Designing a minibinder against a KSB1 bacterial toxin

How can a small helical protein cover a surface that mixes oily side chains with charged ones? Burying nonpolar groups is generally favorable, while taking water away from a charge carries a cost. Our target, a toxin from a candidate division KSB1 bacterium, poses this problem with leucines and phenylalanines lying among arginines and lysines. All structures and outcomes here are computed, and none is measured.

Target sequence: MKKVSITPKARADLRDISRYTDQKWGRQQRFKYLKQLGDRFAFLAETPEMGKKRDEIVGAPFSYHEGRHVIFYRATAEGIEILRVLHDAMDFPRHFK

Starting binder: MTIEEKFDKLEELLDENLEDAGKRIYALLLFIIVFAGDVEDKEDYEEKKEEFLELIEEAMEEDEDFKEAFEDKDLMEKIEEILE

This is the structural model for those sequences.
């Protein structure tokens, strides 16, 4: 059974996403989008290689585009660790620390 | 227990009782959302706890597979024990 770990920074990213989507589109749309992200995390835990290796970013994480965000993660022995969840318009090297 | 310790206990409970990673991750995301800010005092904590439990119940109402998984294992009662 594959596991998904979520770093403190990724948890903060998800909190920001939750607040923004709730304020912008309401509670039901927020839940739908968060479920979409969670389902993607589960998918990536089973098939980590589906993401793009980002050698230009410190730590060379994998990235995967979902909705309006890019999920940054690394493979682990037990599954994956979600490192960041950043809006697709962001300058990733600047925000990835 | 700190909020982080409660999160770790919740993750352990879900790993032991739910095989579907999507259901486990969704429940954890609801916890993250509710406890996003600092918990200021006991009253704030109790309000957030109640909100989290309500969100889980709403997820159960909207998703029959989620509901069945939680009821089969009495997960609501176990979650409430973690959050005491």
């Amino acid at each position: 059974m594959k596991k998904v770990s979520i770093t403190p920074k990724a948890r903060a990213d998800l909190r920001d996403i939750s607040r923004y989507t709730d304020q912008k589109w309401g509670r039901q749309q927020r839940f739908k989008y968060l479920k979409q992200l969670g389902d993607r995390f589960a998918f990536l835990a089973e098939t980590p290689e589906m993401g793009k290796k980002r050698d230009e970013i410190v730590g060379a994480p994998f990235s995967y585009h979902e909705g309006r965000h890019v999920i940054f993660y690394r493979a682990t022995a037990e599954g994956i660790e979600i490192l960041r969840v950043l809006h697709d318009a962001m300058d990733f090297p600047r925000h990835f620390k | 227990m700190t909020i982080e310790e409660k999160f770790d206990k919740l993750e352990e409970l879900l790993d032991e009782n739910l095989e579907d990673a999507g259901k486990r991750i969704y429940a954890l995301l609801l916890f993250i959302i509710v406890f996003a800010g600092d918990v200021e005092d006991k009253e704030d904590y109790e309000e957030k706890k109640e909100e989290f439990l309500e969100l889980i119940e709403e997820a159960m109402e909207e998703d029959e597979d989620f509901k069945e998984a939680f009821e089969d294992k009495d997960l609501m009662e176990k979650i409430e024990e973690i959050l005491e």

At the start, the binder's second helix supplies most of the interface. Its Ile25 lies against target Val4, Gly38, Phe41 and Ala42, its Leu29 against target Leu14, and its Ile33 against target Ser18 and Leu34. The first and third helices add salt bridges to target Lys3 and Arg27. Each replacement is made in the best binder so far, called the parent, which changes only when a design improves on it.

Carrying aspartate in place of Glu4 and leucine in place of Lys23, the modelled complex appears more stable than the starting one. Position 4, in the first helix, gives up a faint contact with target Arg11, while position 23, in the second, begins to brush target Lys35. Removing a positive charge near that lysine may help, but neither replacement is tested alone. Both go into the new parent.

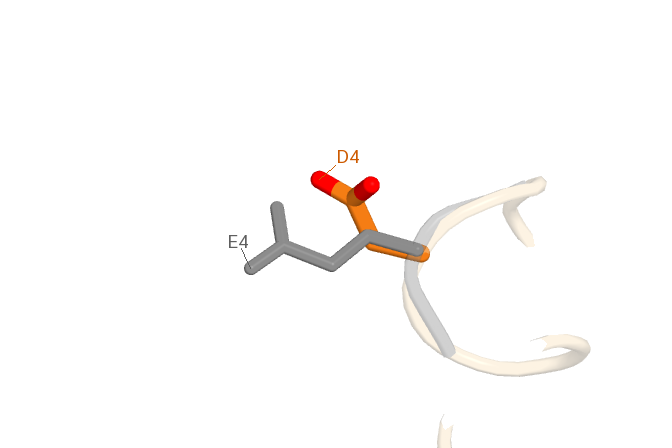
Aspartate in place of Glu4, with the old binder laid onto the new pose, the old side chain gray and the new orange; target residues, blue in other close-ups, are too distant to draw. Throughout, dashed lines are the polar contacts of just the one model drawn; some don't hold up in repeat predictions, and the text doesn't count them.

If phenylalanine is introduced in place of Leu55, predicted binding stays about the same. Either side chain rests against target Phe31 from the third helix, so the ring seems to add nothing, and leucine stays.

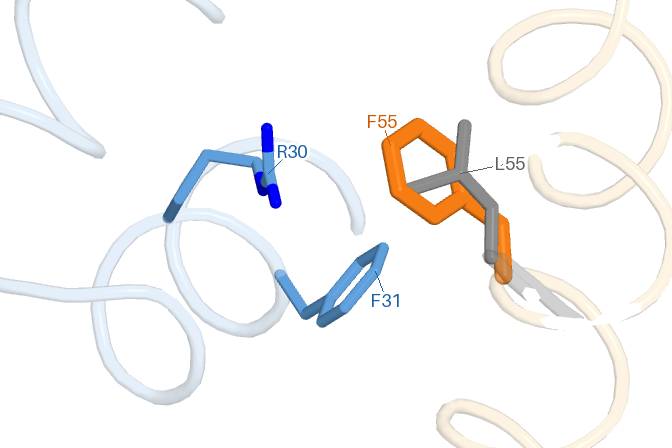
Phenylalanine in place of Leu55, with target Arg30 and Phe31.

With tyrosine in place of Ile25 and histidine in place of Glu62, computed affinity hardly moves. The tyrosine keeps target Val4 and Gly38 and trades packing against Phe41 and Ala42 for a hydrogen bond to the Val4 backbone. The histidine, in the third helix, hydrogen-bonds to target Gln28 but loses Phe31. Gains and losses may cancel, and neither replacement is kept.

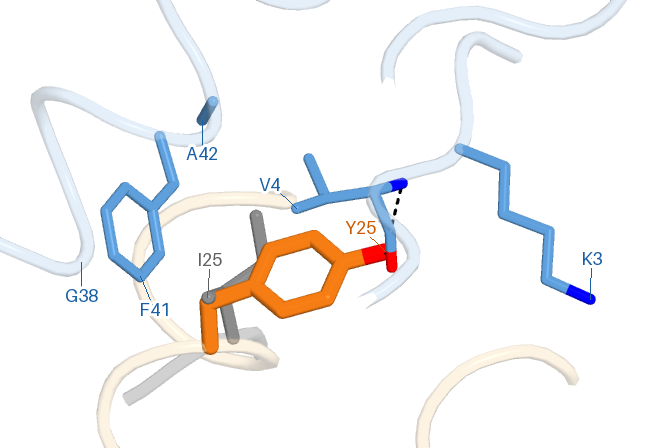
Tyrosine in place of Ile25, with target Val4, Gly38, Phe41 and Ala42.

With arginine in place of Leu29, predicted binding falls steeply. In the parent, this leucine lightly touches target Ile6, Leu14, Leu34, Gly38 and Phe41. The arginine design has no reliable bound structure to inspect, but such nonpolar surroundings would probably accommodate a charge poorly.

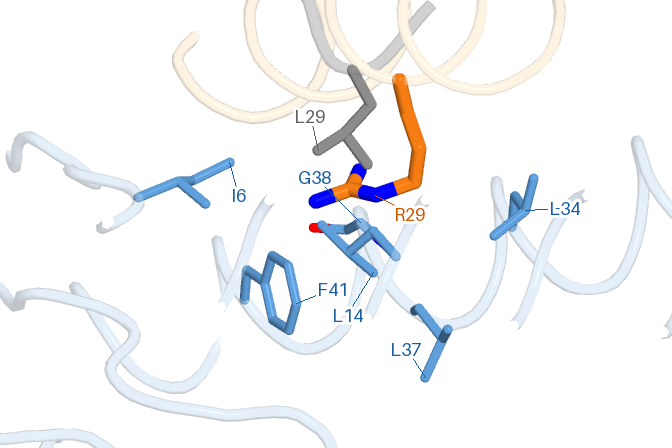
Arginine in place of Leu29, with target Ile6, Leu14, Leu34 and Phe41.

Glycine in place of Leu29 gives what is expected to be a far worse binder. It cannot be placed on the target with confidence. Glycine leaves no side chain for the nonpolar patch and also tends to loosen helices, and either could account for the loss.

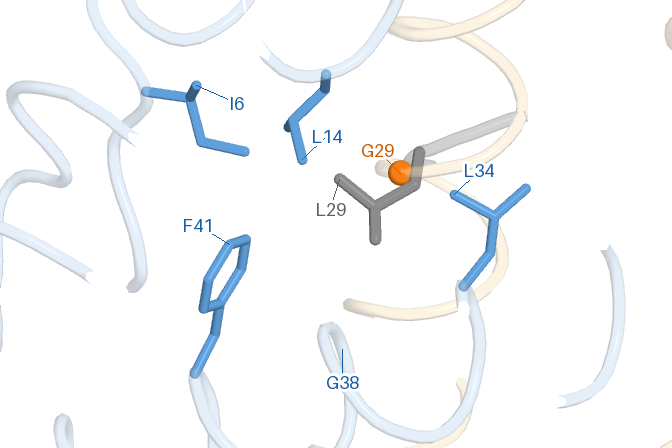
Glycine in place of Leu29, with target Ile6, Leu14, Leu34 and Phe41.

Introducing tyrosine in place of Ala21 is predicted to lower binding. The alanine, early in the second helix, only grazes target Ala42. The tyrosine lies along target Met1, Lys2 and Lys3 and hydrogen-bonds to the Lys2 backbone, but binder Arg24 loses target Met1 and binder Ile25 loses target Ala42. The ring seems to win its contacts at its neighbors' expense.

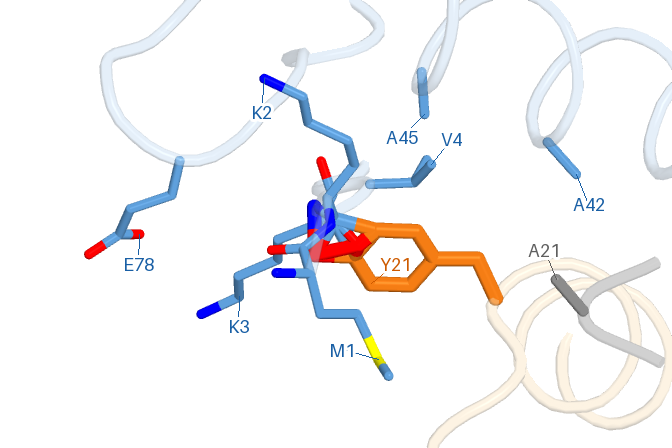
Tyrosine in place of Ala21, with target Met1, Lys2, Lys3 and Ala42.

Carrying lysine in place of Leu29, the modelled complex appears far less stable than the parent's. Again no trustworthy arrangement emerges. Since arginine, glycine and lysine all fare badly, the simplest inference is that the target needs a nonpolar side chain here, however light the leucine's contacts look.

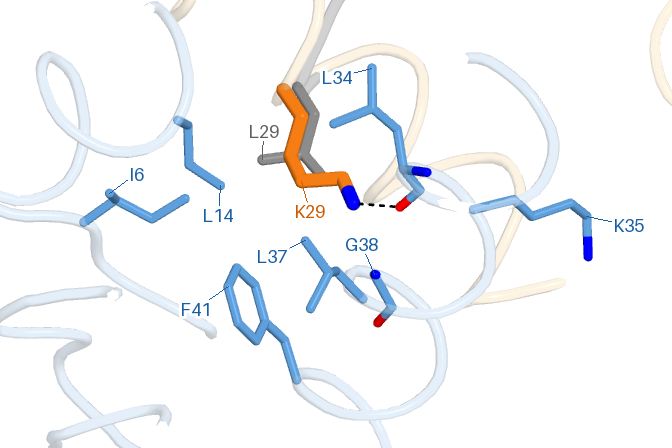
Lysine in place of Leu29, with target Ile6, Leu14, Leu34 and Phe41.

If the third helix takes tryptophan in place of Ala59 and valine in place of Glu62, binding is expected to weaken. Both original residues touch target Phe31, and neither newcomer does. The tryptophan meets target Lys35 instead, while the valine scarcely reaches target Gln28, against which the glutamate packs. Poorer coverage of Phe31 is a plausible shared cause.

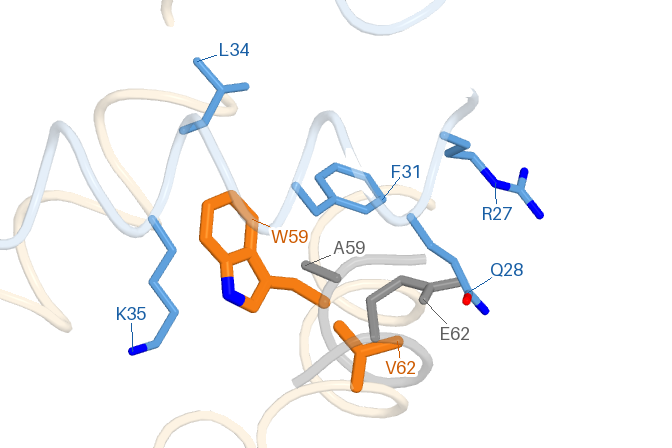
Valine in place of Glu62 and tryptophan in place of Ala59, with target Gln28, Phe31 and Lys35.

With asparagine in place of Ala21 and proline in place of Ile32, computed affinity moves downward. Position 21 shifts from grazing target Ala42 to lying against Met1, and position 32 keeps target Arg11. Target Phe31 gains binder Tyr26 but loses binder Leu55. Proline, lacking a backbone amide hydrogen, may distort the second helix, though the asparagine could also contribute.

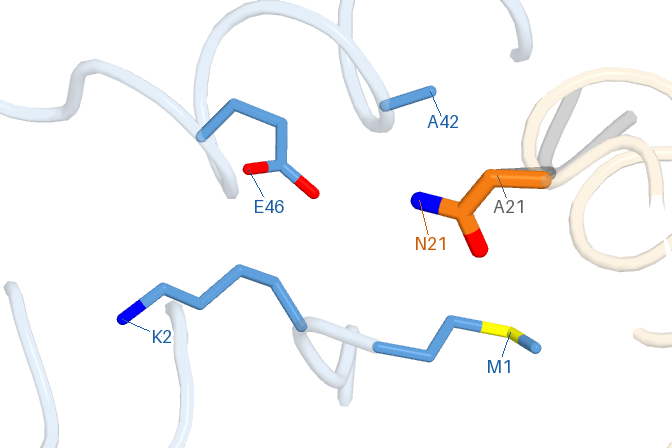
Asparagine in place of Ala21, with target Met1, Lys2, Ala42 and Glu46.

With valine in place of Leu30 and lysine in place of Glu81, predicted binding falls. The leucine reaches target Phe31 from the second helix, and the shorter valine does not, although binder Glu19 picks up target Met1. Position 81, in the fifth helix, has no lasting target contact either way. Lost packing is the likelier explanation, but the charge reversal cannot be excluded.

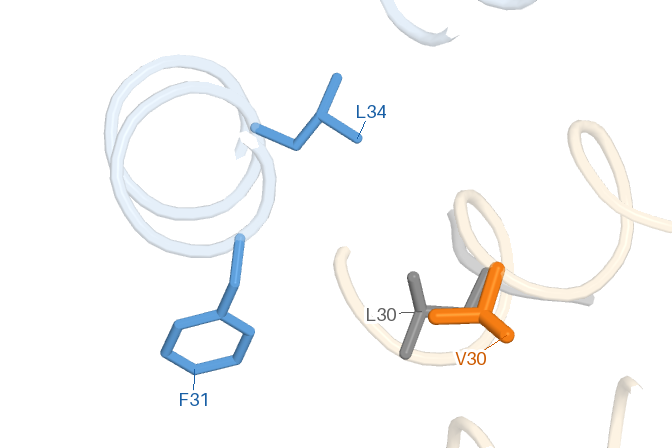
Valine in place of Leu30, with target Phe31 and Leu34.

Tryptophan in place of Arg24 makes for a worse binder in the prediction. The arginine, in the second helix, lies against target Met1, whereas the tryptophan meets target Lys35 and the binder sits differently. The bulky ring may encourage a less favorable fit.

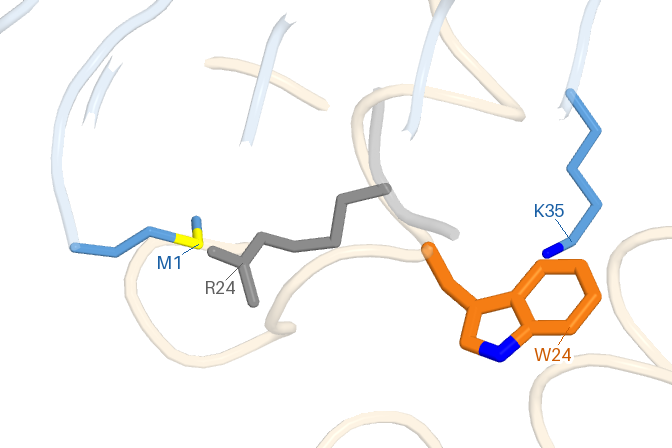
Tryptophan in place of Arg24, with target Met1 and Lys35.

Introducing lysine in place of Phe7 is predicted to raise binding. This first-helix phenylalanine touches target Arg11 in the starting design but has no steady partner in the parent. The lysine sits near Arg11, where like charges should repel, while binder Ala36 gains a contact with that arginine. These contacts do not readily explain the improvement. Lys7 joins the parent.

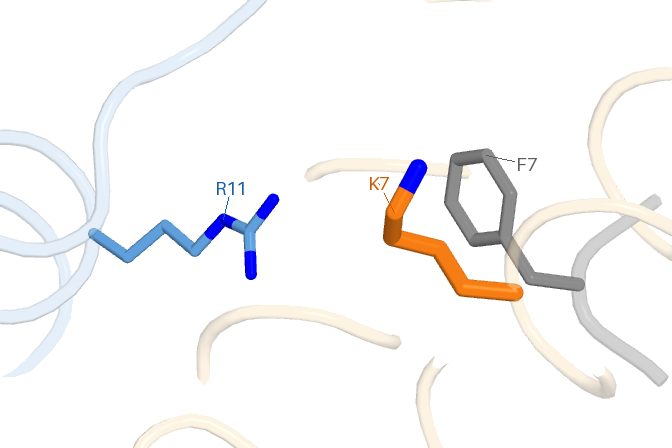
Lysine in place of Phe7, with target Arg11.

Carrying aspartate in place of Ala36 and tyrosine in place of Ala59, the modelled complex appears less stable. Ala36, in a loop, rests against target Arg11 and Arg15; the aspartate keeps Arg11 and forms a salt bridge and a backbone hydrogen bond with Arg15. However, position 59 leaves target Phe31 for Lys35, and binder Glu58 and Glu62 lose their packing against target Arg27 and Gln28, respectively. Disturbing the third helix may outweigh the new charge pair.

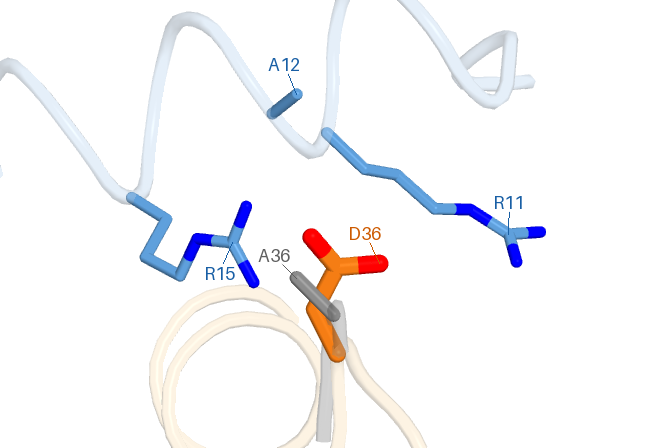
Aspartate in place of Ala36, with target Arg11, Ala12 and Arg15.

If the binder takes histidine in place of Tyr26 and alanine in place of Leu30, predicted binding weakens greatly. Position 26 keeps target Lys35 but loses Leu34, and position 30 loses target Phe31. Binder Leu55 and Glu58 also leave Phe31, and binder Leu29 leaves target Phe41. Shrinking these second-helix residues together seems to loosen the nonpolar packing, despite a new salt bridge from binder Glu11 to target Arg11.

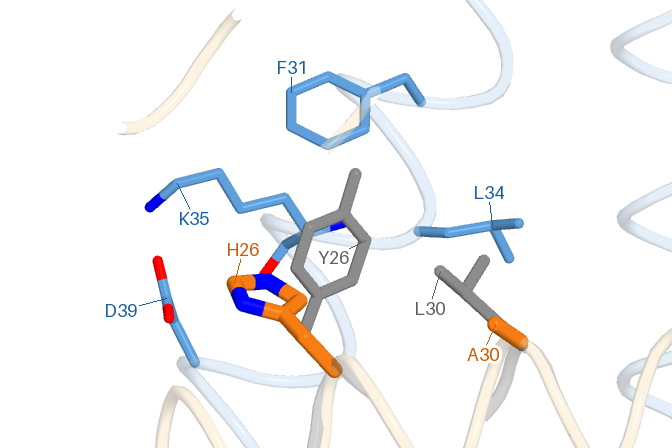
Histidine in place of Tyr26 and alanine in place of Leu30, with target Phe31, Leu34 and Lys35.

With phenylalanine in place of the binder's Leu14, computed affinity moves sharply upward. Neither residue makes steady contact with the target from this first-helix position. Elsewhere, binder Leu23 settles against target Lys35, and binder Asp20 approaches the like-charged target Asp39. The ring might improve the binder's internal packing, but the contacts leave so large a gain unexplained. Phe14 is carried forward.

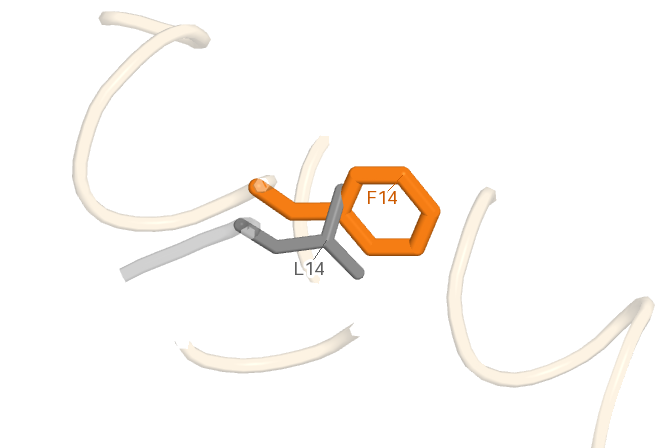
Phenylalanine in place of binder Leu14, with no target residue near enough to draw.

With glutamate in place of Ile33 and leucine in place of Glu58, predicted binding falls a long way. The isoleucine covers target Leu14, Arg15, Ser18 and Leu34. The glutamate retains only Ser18, hydrogen-bonding to it, and adds a salt bridge to target Arg30. Position 58 keeps target Arg27 but loses Phe31, and binder Glu61 and Glu62 lose their salt bridges to that arginine. The new polar bonds apparently cannot repay the combined losses.

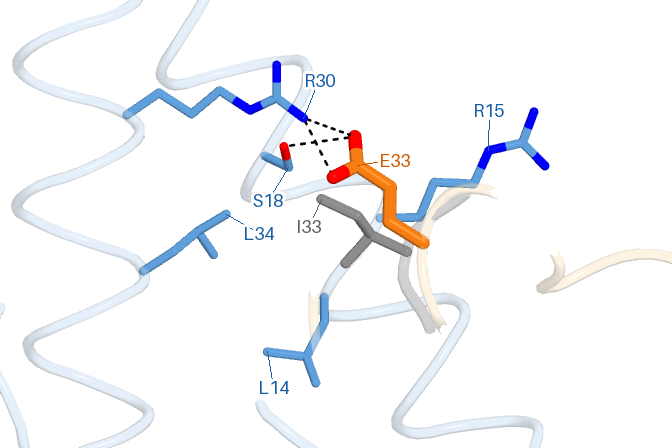
Glutamate in place of Ile33, with target Leu14, Arg15, Ser18, Arg30 and Leu34.

Alanine in place of Gly37 is expected to give a worse binder. Both residues just skim target Arg15, so the contacts offer no explanation. This loop may need a backbone shape that glycine adopts more easily.

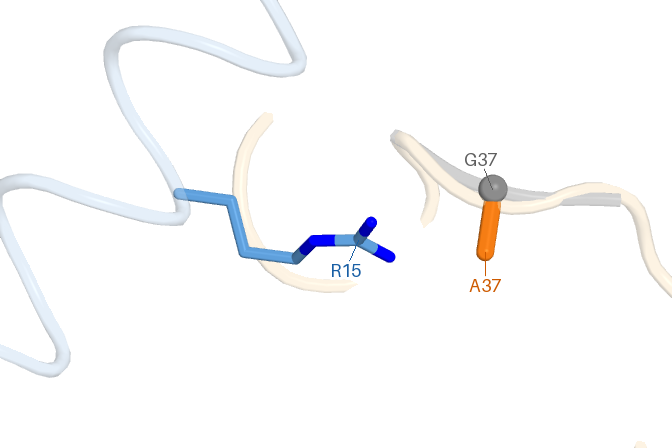
Alanine in place of Gly37, with target Arg15.

Introducing alanine in place of Ile25 and valine in place of Ile33 is predicted to lower binding severely. Position 25 keeps target Gly38 but loses Val4, Phe41 and Ala42, and position 33 keeps only target Ser18. Some contacts form elsewhere, including binder Leu29 with target Leu14, yet the smaller side chains probably leave too much nonpolar surface uncovered. Their separate shares are unknown.

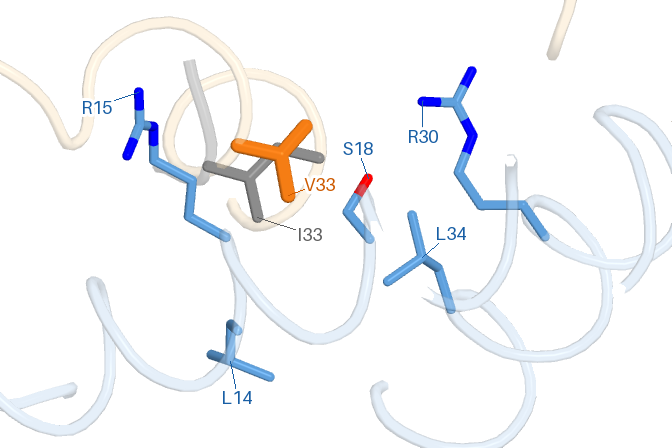
Valine in place of Ile33, with target Leu14, Arg15, Ser18 and Leu34.

The best design overall carries aspartate in place of Glu4, lysine in place of Phe7, phenylalanine in place of Leu14 and leucine in place of Lys23. It is predicted to bind far better than the starting binder, through a confidently modelled interface.

Final binder: MTIDEKKDKLEELFDENLEDAGLRIYALLLFIIVFAGDVEDKEDYEEKKEEFLELIEEAMEEDEDFKEAFEDKDLMEKIEEILE

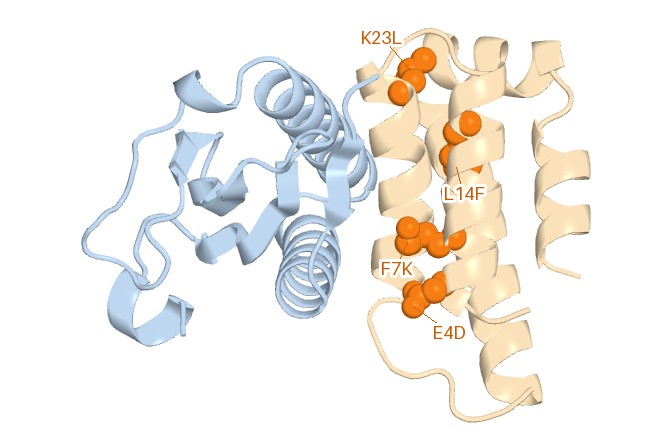
The whole final complex, with the target pale blue, the binder pale orange and the side chains that differ from the start as orange spheres.

Against this target, the predictions favor a binder helix with substantial, largely nonpolar side chains: Ile25 for target Val4 and Phe41, Tyr26 for target Leu34 and Lys35, Leu29 for the patch around target Phe41, Leu30 for target Phe31, and Ile33 for target Leu14 and Leu34. The case is clearest for Leu29, since the others change only in pairs. Around this core, they favor keeping binder Ala21 and Ala59 small, Arg24 beside target Met1, Gly37 in the loop, leucine or phenylalanine at position 55, and glutamates near target Arg27. They also favor binder Lys7 and especially Phe14, a reminder that useful replacements need not pack against the target. They disfavor charging or shrinking the core, and adding bulk or polar bonds at the cost of existing packing.